The site on this bacterial glutaredoxin posed a problem of mixed chemistry. Hydrophobic side chains from a strand, a helix and nearby loops lay beside charged groups and exposed backbone. A binder had to cover the greasy surface without stranding polar atoms that would otherwise be satisfied by water.

Target sequence: MLEGMTKMFVAKGKKVTEVDLKKDRPDDAALAKLMLGPTGNLRAPTIKVGKTVLVGFHPETYEAVFG

Starting nanobody (VHH): QVQLVESGGGLVQAGGSLRLSCAASGSISSISPMGWYRQAPGKQRDFLAVIDDDGNTAYADSVKGRFTISRDNAKNTAYLQMNSLKVEDTAVYYCAAIDADYPGRNYWGQGTQVTVSS

Predicted structure:
Amino acid sequence: MLEGMTKMFVAKGKKVTEVDLKKDRPDDAALAKLMLGPTGNLRAPTIKVGKTVLVGFHPETYEAVFG
Amino acid sequence: QVQLVESGGGLVQAGGSLRLSCAASGSISSISPMGWYRQAPGKQRDFLAVIDDDGNTAYADSVKGRFTISRDNAKNTAYLQMNSLKVEDTAVYYCAAIDADYPGRNYWGQGTQVTVSS
């Protein structure tokens, strides 16, 4: 999923964390902790927008996806 | 250039269903993501649903379980199946899309009216 992606936004509750996937890319274990839920499945929802990945639901982010 | 054309809107009784379509046409190789929004008079535009080219989806809580987004990649068309409609769902429904080859190019349809009567 992350091949060619440059940025990831992780929403947990009302907080959104920006992750740099090209310069300060976390290792695979750190990425799994950010992207996976307690059951080992990807946190829902996970959507690709251009070179950005949106993990988790943040209403304001989804209001702005298409400008 | 890309044009988005919504269809399927109209008048429906509460509890009913409608299926909206959004066809993209023009000189594009692929579109991802595609999404649906709505705006009622005097209200802000609301996110409803989005689908990417891998079939991943996201929904606003207000429509989850009632609305289903899908797409046909061969036709560059997205669909919104709306079930169990309520008077509160009355709005102009807009389709949106991003050109996957040029992510800064965002497209919006002109909107289609959905009116739910009690």
């Amino acid at each position: 999923m992350l091949e060619g992606m440059t940025k990831m936004f992780v929403a947990k509750g009302k907080k959104v964390t920006e992750v740099d996937l090209k310069k300060d890319r976390p290792d695979d274990a750190a990425l799994a902790k950010l992207m996976l839920g307690p059951t080992g499945n990807l946190r829902a929802p996970t959507i690709k927008v251009g070179k950005t990945v949106l993990v988790g639901f943040h209403p304001e982010t989804y209001e702005a996806v298409f400008g | 250039q890309v044009q988005l054309v919504e269809s399927g809107g109209g008048l429906v009784q509460a509890g009913g269903s409608l299926r909206l379509s959004c066809a993209a046409s023009g000189s594009i190789s692929s579109i991802s993501p595609m999404g649906w929004y709505r705006q009622a008079p005097g209200k802000q535009r609301d996110f409803l649903a989005v689908i990417d080219d891998d079939g991943n989806t996201a929904y606003a809580d207000s429509v989850k379980g009632r609305f289903t987004i899908s797409r046909d990649n061969a036709k560059n068309t997205a669909y919104l199946q709306m079930n169990s409609l309520k008077v509160e769902d009355t709005a102009v429904y807009y389709c949106a899309a991003i050109d996957a080859d040029y992510p800064g190019r965002n497209y919006w349809g002109q909107g289609t009216q959905v009116t739910v009567s009690s």

Residues are numbered sequentially along each chain, not by an antibody scheme. All structures and binding effects described here were computed, and none was measured. Each variant was made from the working design, the best so far, and compared with it.

## Variant 1: N56T and A58I

Both replacements lay in the nanobody's CDR2. Asn56 grazed the target's Met1, Thr46 and Ile47, while Ala58 packed against its Pro45, Ile47 and Tyr62. The variant was predicted to bind much more weakly, and no reliable pose emerged. Branched isoleucine may have overfilled a space suited to a methyl group, though threonine could share the blame.

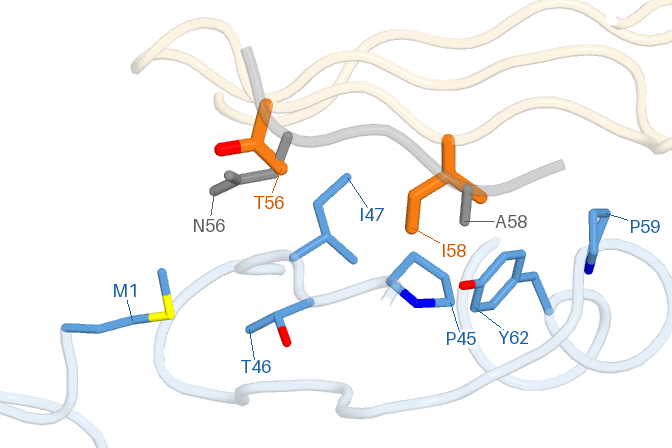
A58I and N56T near the target's Pro45, Ile47 and Tyr62, with old side chains gray, new ones orange and target residues blue. Dashes in these pictures mark polar contacts in a single prediction; the text counts only contacts that most of the models share.

## Variant 2: A58Y and A96I

Ala58 again gave up its place among the target's Pro45, Ile47 and Tyr62, while Ala96 in CDR3 had rested on the target's Phe66. The calculation strongly disfavored the pair and could not place the binder with confidence. Crowding by the tyrosine ring was plausible, but the replacements were not separated here.

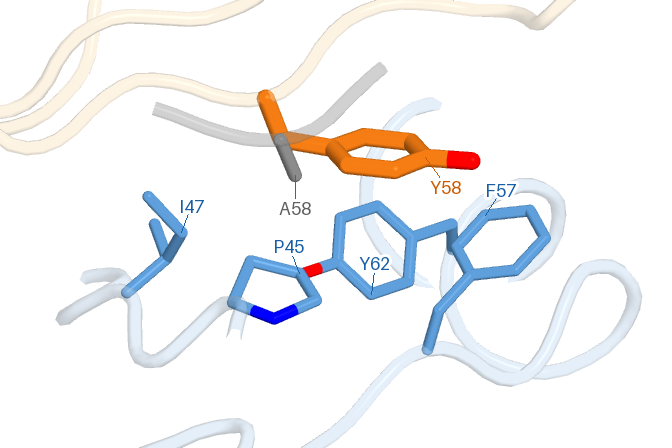
A58Y beside the target's Pro45, Ile47, Phe57 and Tyr62.

## Variant 3: P33L and P103D

Pro33 in CDR1 lay against the target's Val49 and Phe66, and Pro103 in CDR3 against its Gly50. The result was a predicted loss, with no dependable pose. Proline restrains the backbone as well as supplying nonpolar surface, so either replacement might have loosened a contacting loop.

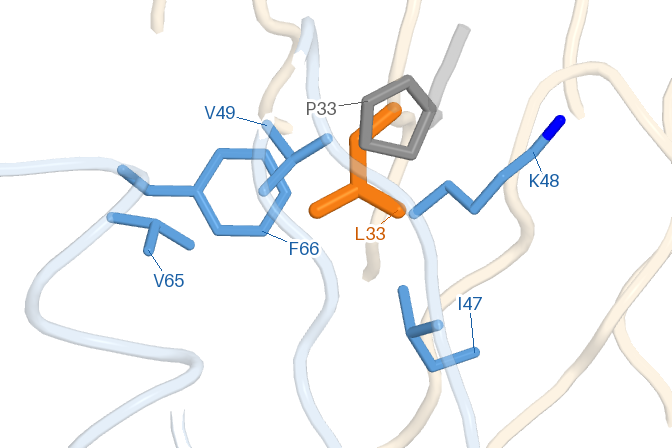
P33L near the target's Val49, Val65 and Phe66.

## Variant 4: V50S and N56S

In CDR2, Val50 nestled among the target's Ile47, Tyr62 and Phe66, whereas Asn56 only brushed Met1, Thr46 and Ile47. The variant came out far behind in the prediction, its placement uncertain. Serine at position 50 probably left a hydrophobic hollow underfilled and offered it a hydroxyl, although N56S may have contributed.

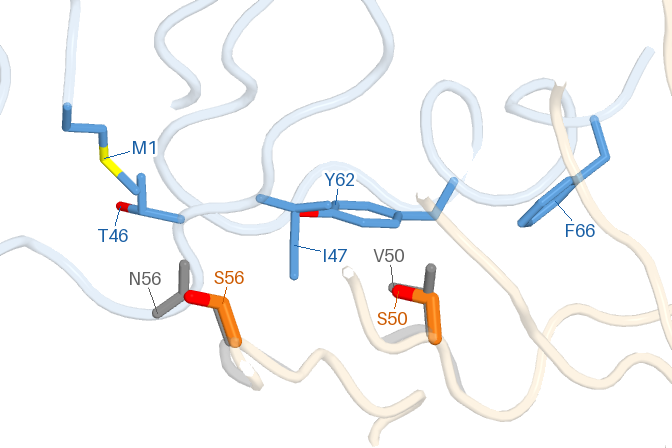
V50S and N56S, laid onto the earlier pose, near the target's Ile47, Tyr62 and Phe66.

## Variant 5: M34W and Y59F

Met34 in CDR1 had only glancing contact with the target's Phe66, as did Tyr59 in CDR2 with its Phe57. This variant was predicted to bind more tightly and became the working design.

The new rings remained just as peripheral. However, the binder's Ser32 gained hydrogen bonds to the backbone of the target's Lys48 and Gly50, and its Asp52 packed against Lys48, while its Pro103 left Gly50. The benefit may have come indirectly from reseated loops, and neither replacement could be credited alone.

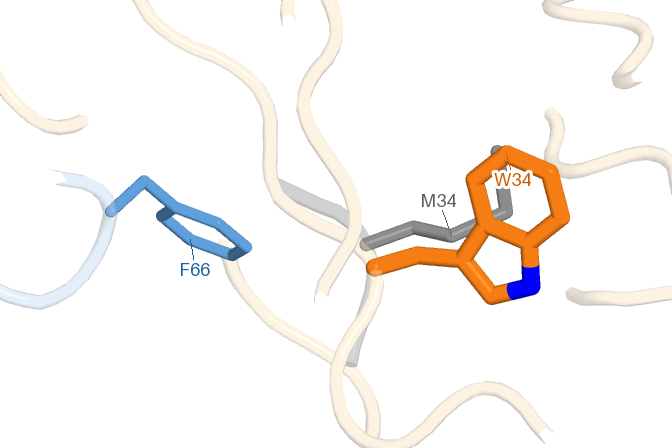
M34W beside the target's Phe66.

## Variant 6: V50I and I98Q

The binder's Val50 sat among the target's Ile47, Tyr62 and Phe66, and Ile98 in CDR3 covered Val65 and Phe66. The calculation favored the pair, and both were carried forward.

Ile50 kept valine's partners and also reached Val65, while Gln98 retained Phe66. The binder's Pro103 returned to the target's Gly50, although its Ser32 and Arg45 lost their hydrogen bonds to target backbone. Fuller hydrophobic packing at position 50 was a likely reason, but glutamine's share was unknown.

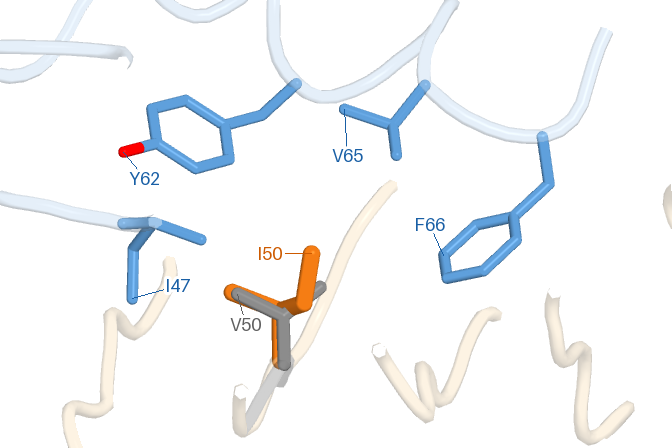
V50I among the target's Ile47, Tyr62, Val65 and Phe66.

## Variant 7: G35D

Gly35 in CDR1 barely met the target's Phe66. Replacing it brought a large predicted loss and left no trustworthy pose. Glycine's sparse contact need not have meant spare room: aspartate probably forced bulk and charge into a confined space beside the aromatic ring.

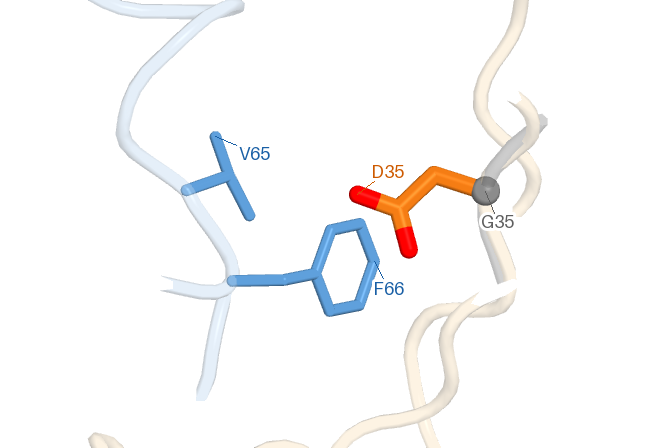
G35D, laid onto the earlier pose, near the target's Val65 and Phe66.

## Variant 8: P33L and N56D

The binder's Pro33 packed against the target's Val49 and Phe66, and its Asn56 skimmed Met1, Thr46 and Ile47. Binding was predicted to be much weaker, and the pose was unresolved. A second loss involving Leu33 suggested that proline's compact ring mattered, but the new charge at position 56 was another possible cause.

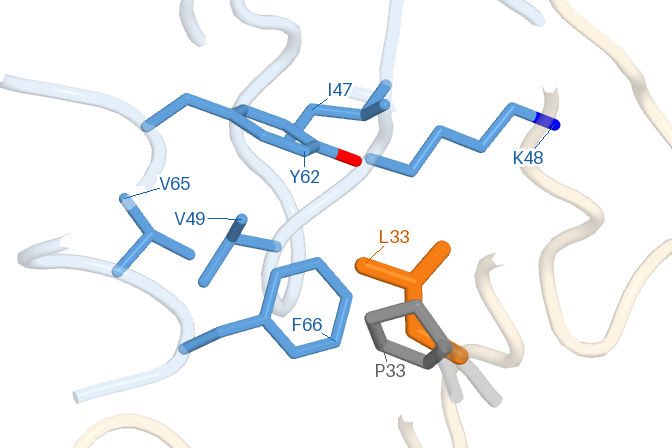
P33L near the target's Ile47, Val49 and Phe66.

## Variant 9: D52L

Asp52 in CDR2 hydrogen-bonded to the backbone of the target's Lys48 and packed against that residue. Leucine was heavily disfavored by the calculation, which found no convincing pose. Though similar in shape to aspartate, it cannot accept a hydrogen bond through its side chain, so it probably left the strand's backbone without a partner.

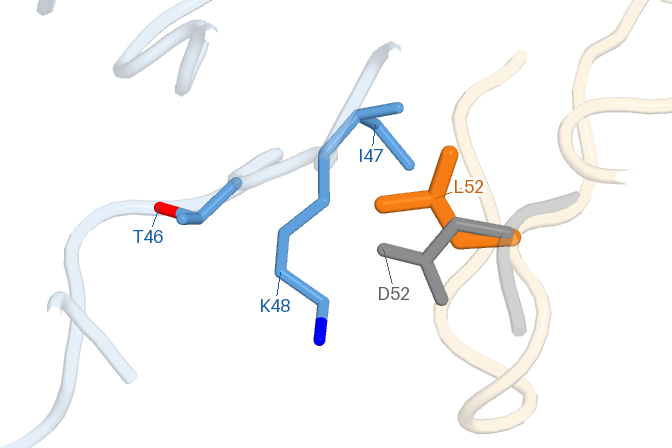
D52L, laid onto the earlier pose, beside the target's Thr46, Ile47 and Lys48.

## Variant 10: N106G

Asn106 in CDR3 packed on the target's Phe66 and hydrogen-bonded to its backbone. The variant came out behind in the prediction.

Gly106 scarcely reached Phe66. Among other shifts, the binder's Arg45 gained a salt bridge to the target's Glu63, while its Phe47 lost a hydrogen bond to that residue. The new pairing apparently did not compensate for removing a side chain that offered both packing and a polar anchor.

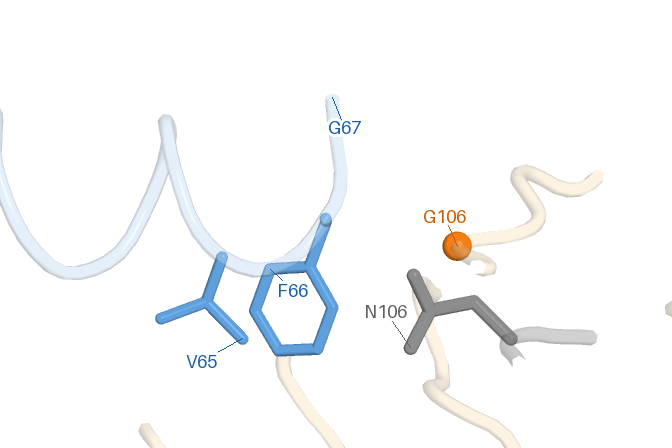
N106G near the target's Val65, Phe66 and Gly67.

## Variant 11: A97L and Q98L

In CDR3, Ala97 lightly touched the target's Phe66, and Gln98 packed against it. The double replacement gave a predicted loss.

The leucines merely reproduced those contacts. The binder's Arg45 regained its hydrogen bond to the target's Gly67, but its Ile50 left Val65 and its Pro103 left Gly50. The added hydrophobic bulk seemed to disturb neighboring packing without finding new surface.

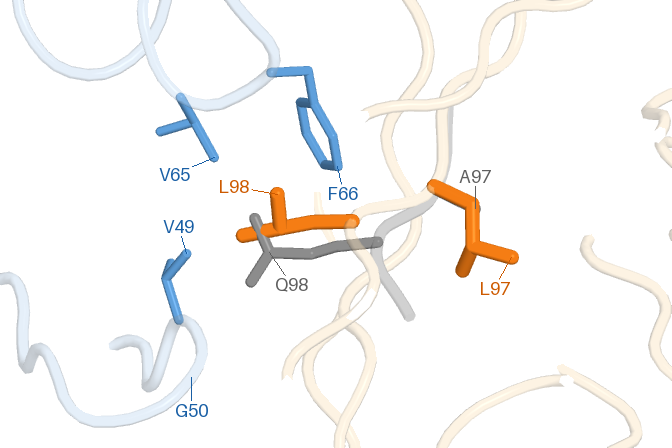
Q98L and A97L near the target's Val49, Gly50, Val65 and Phe66.

## Variant 12: A96E

The methyl group of the binder's Ala96 rested on the target's Phe66. With glutamate there, the design was predicted to bind far more weakly.

The binder adopted a different pose, in which Glu96 just grazed the target's Ala44 and Pro45. Burying a carboxylate against the phenyl ring probably cost too much hydration for the original arrangement to survive.

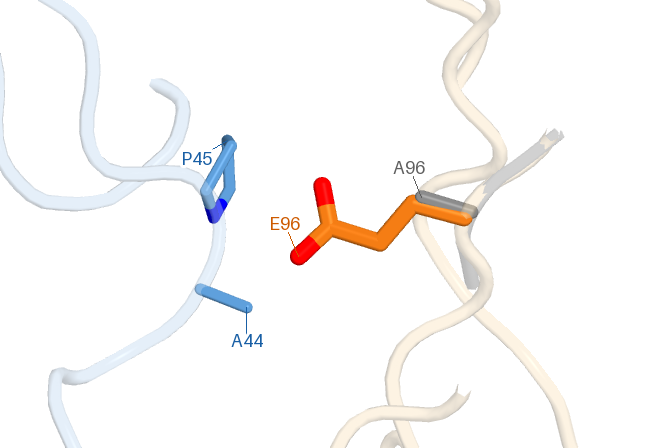
A96E near the target's Ala44 and Pro45, with the old binder laid onto the new pose.

## Variant 13: A96I

The same alanine, packed against the target's Phe66, was this time replaced by isoleucine alone. The variant came out ahead in the prediction and became the working design.

Ile96 reached both Phe66 and the terminal Gly67. The binder's Tyr37 moved its hydrogen bond from the backbone of the target's Tyr62 to that of Phe66, and its Asn106 bonded to Gly67's backbone, although its Ile50 lost Val65. The position evidently had room for more nonpolar bulk. In hindsight, this pointed to A58Y as the trouble in variant 2, though the background had since changed.

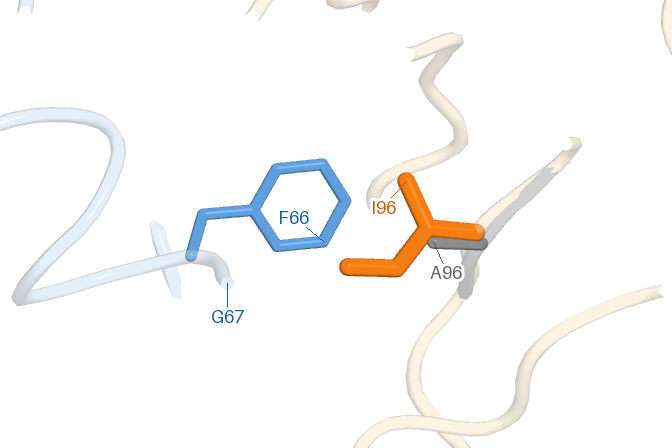
A96I against the target's Phe66 and Gly67.

## Variant 14: P33V and F59G

The binder's Pro33 contacted the target's Val49 and Phe66, while its Phe59 only brushed Phe57. A large predicted loss followed, with no secure placement. Valine may have failed to hold CDR1 as proline did, or removing the ring at position 59 may have weakened the support for CDR2.

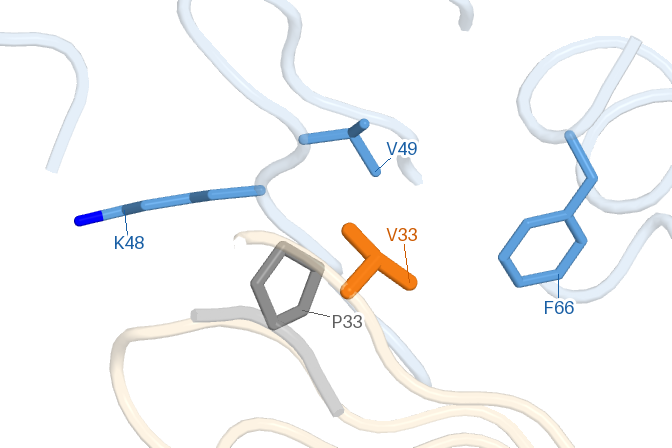
P33V near the target's Lys48, Val49 and Phe66.

## Variant 15: D54S and A100Q

Asp54 in CDR2 formed a salt bridge with the target's Lys48, and Ala100 in CDR3 had no lasting target contact. The pair yielded a predicted gain and was kept.

Ser54 only skimmed Lys48, Gln100 made no steady contact, and the binder's Pro103 lost the target's Gly50. These contacts did not explain the gain. The neighboring Asp53 paired with Lys48 in the resulting model, which may have made Asp54 dispensable.

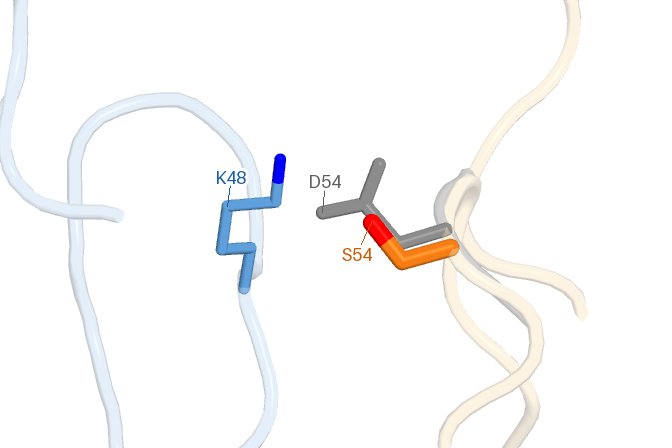
D54S beside the target's Lys48.

## Variant 16: G35R and I96V

The binder's Gly35 lay at the fringe of the target's Phe66, and its Ile96 packed on that residue. The variant was strongly disfavored by the calculation.

Arg35 now lay against Phe66, Val96 had no steady contact, and the binder's Tyr37 lost its hold on Phe66's backbone and Gly67. Arginine may have wedged into the interface, echoing the difficulty with aspartate there, though the shorter valine could also have contributed.

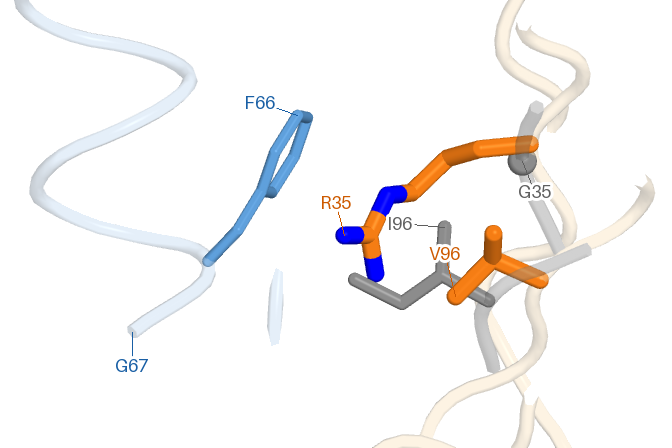
I96V and G35R near the target's Phe66 and Gly67.

## What the site asked of a binder

The best design was variant 15, carrying M34W, V50I, D54S, Y59F, A96I, I98Q and A100Q. It had a confidently modelled interface and was predicted to bind much more tightly than the starting nanobody.

Final sequence: QVQLVESGGGLVQAGGSLRLSCAASGSISSISPWGWYRQAPGKQRDFLAIIDDSGNTAFADSVKGRFTISRDNAKNTAYLQMNSLKVEDTAVYYCIAQDQDYPGRNYWGQGTQVTVSS

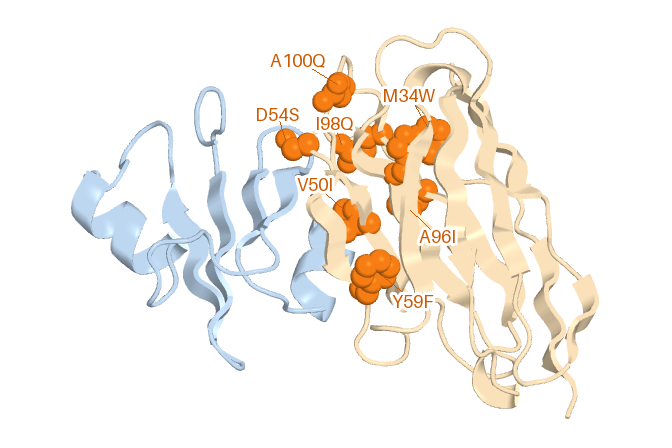
The final complex, with the target pale blue, the binder pale orange and side chains that differ from the start as orange spheres.

The predictions favored close nonpolar packing around the target's Phe66, Ile47 and Tyr62. Isoleucine suited binder position 96 and, with less direct evidence, position 50. The binder's Pro33 and Gln98 also flanked Phe66, its Ala58 fitted against Pro45, Ile47 and Tyr62, and its framework Phe47 covered Phe57, Tyr62 and Glu63.

Around this core, the calculation favored polar partners for exposed backbone: the binder's Asp52 for the target's Lys48, and its Asn106 and Tyr37 for the end of the chain at Phe66 and Gly67. The binder's Asp53 met Lys48's charge, while Asp54 could be spared.

The clearest things to avoid were charge at binder positions 35 and 96 and loss of the polar side chains at 52 and 106. Enlarging Ala58, putting serine at 50, or replacing Pro33 or Asn56 also accompanied predicted losses, but always alongside another replacement, so those cautions were less certain.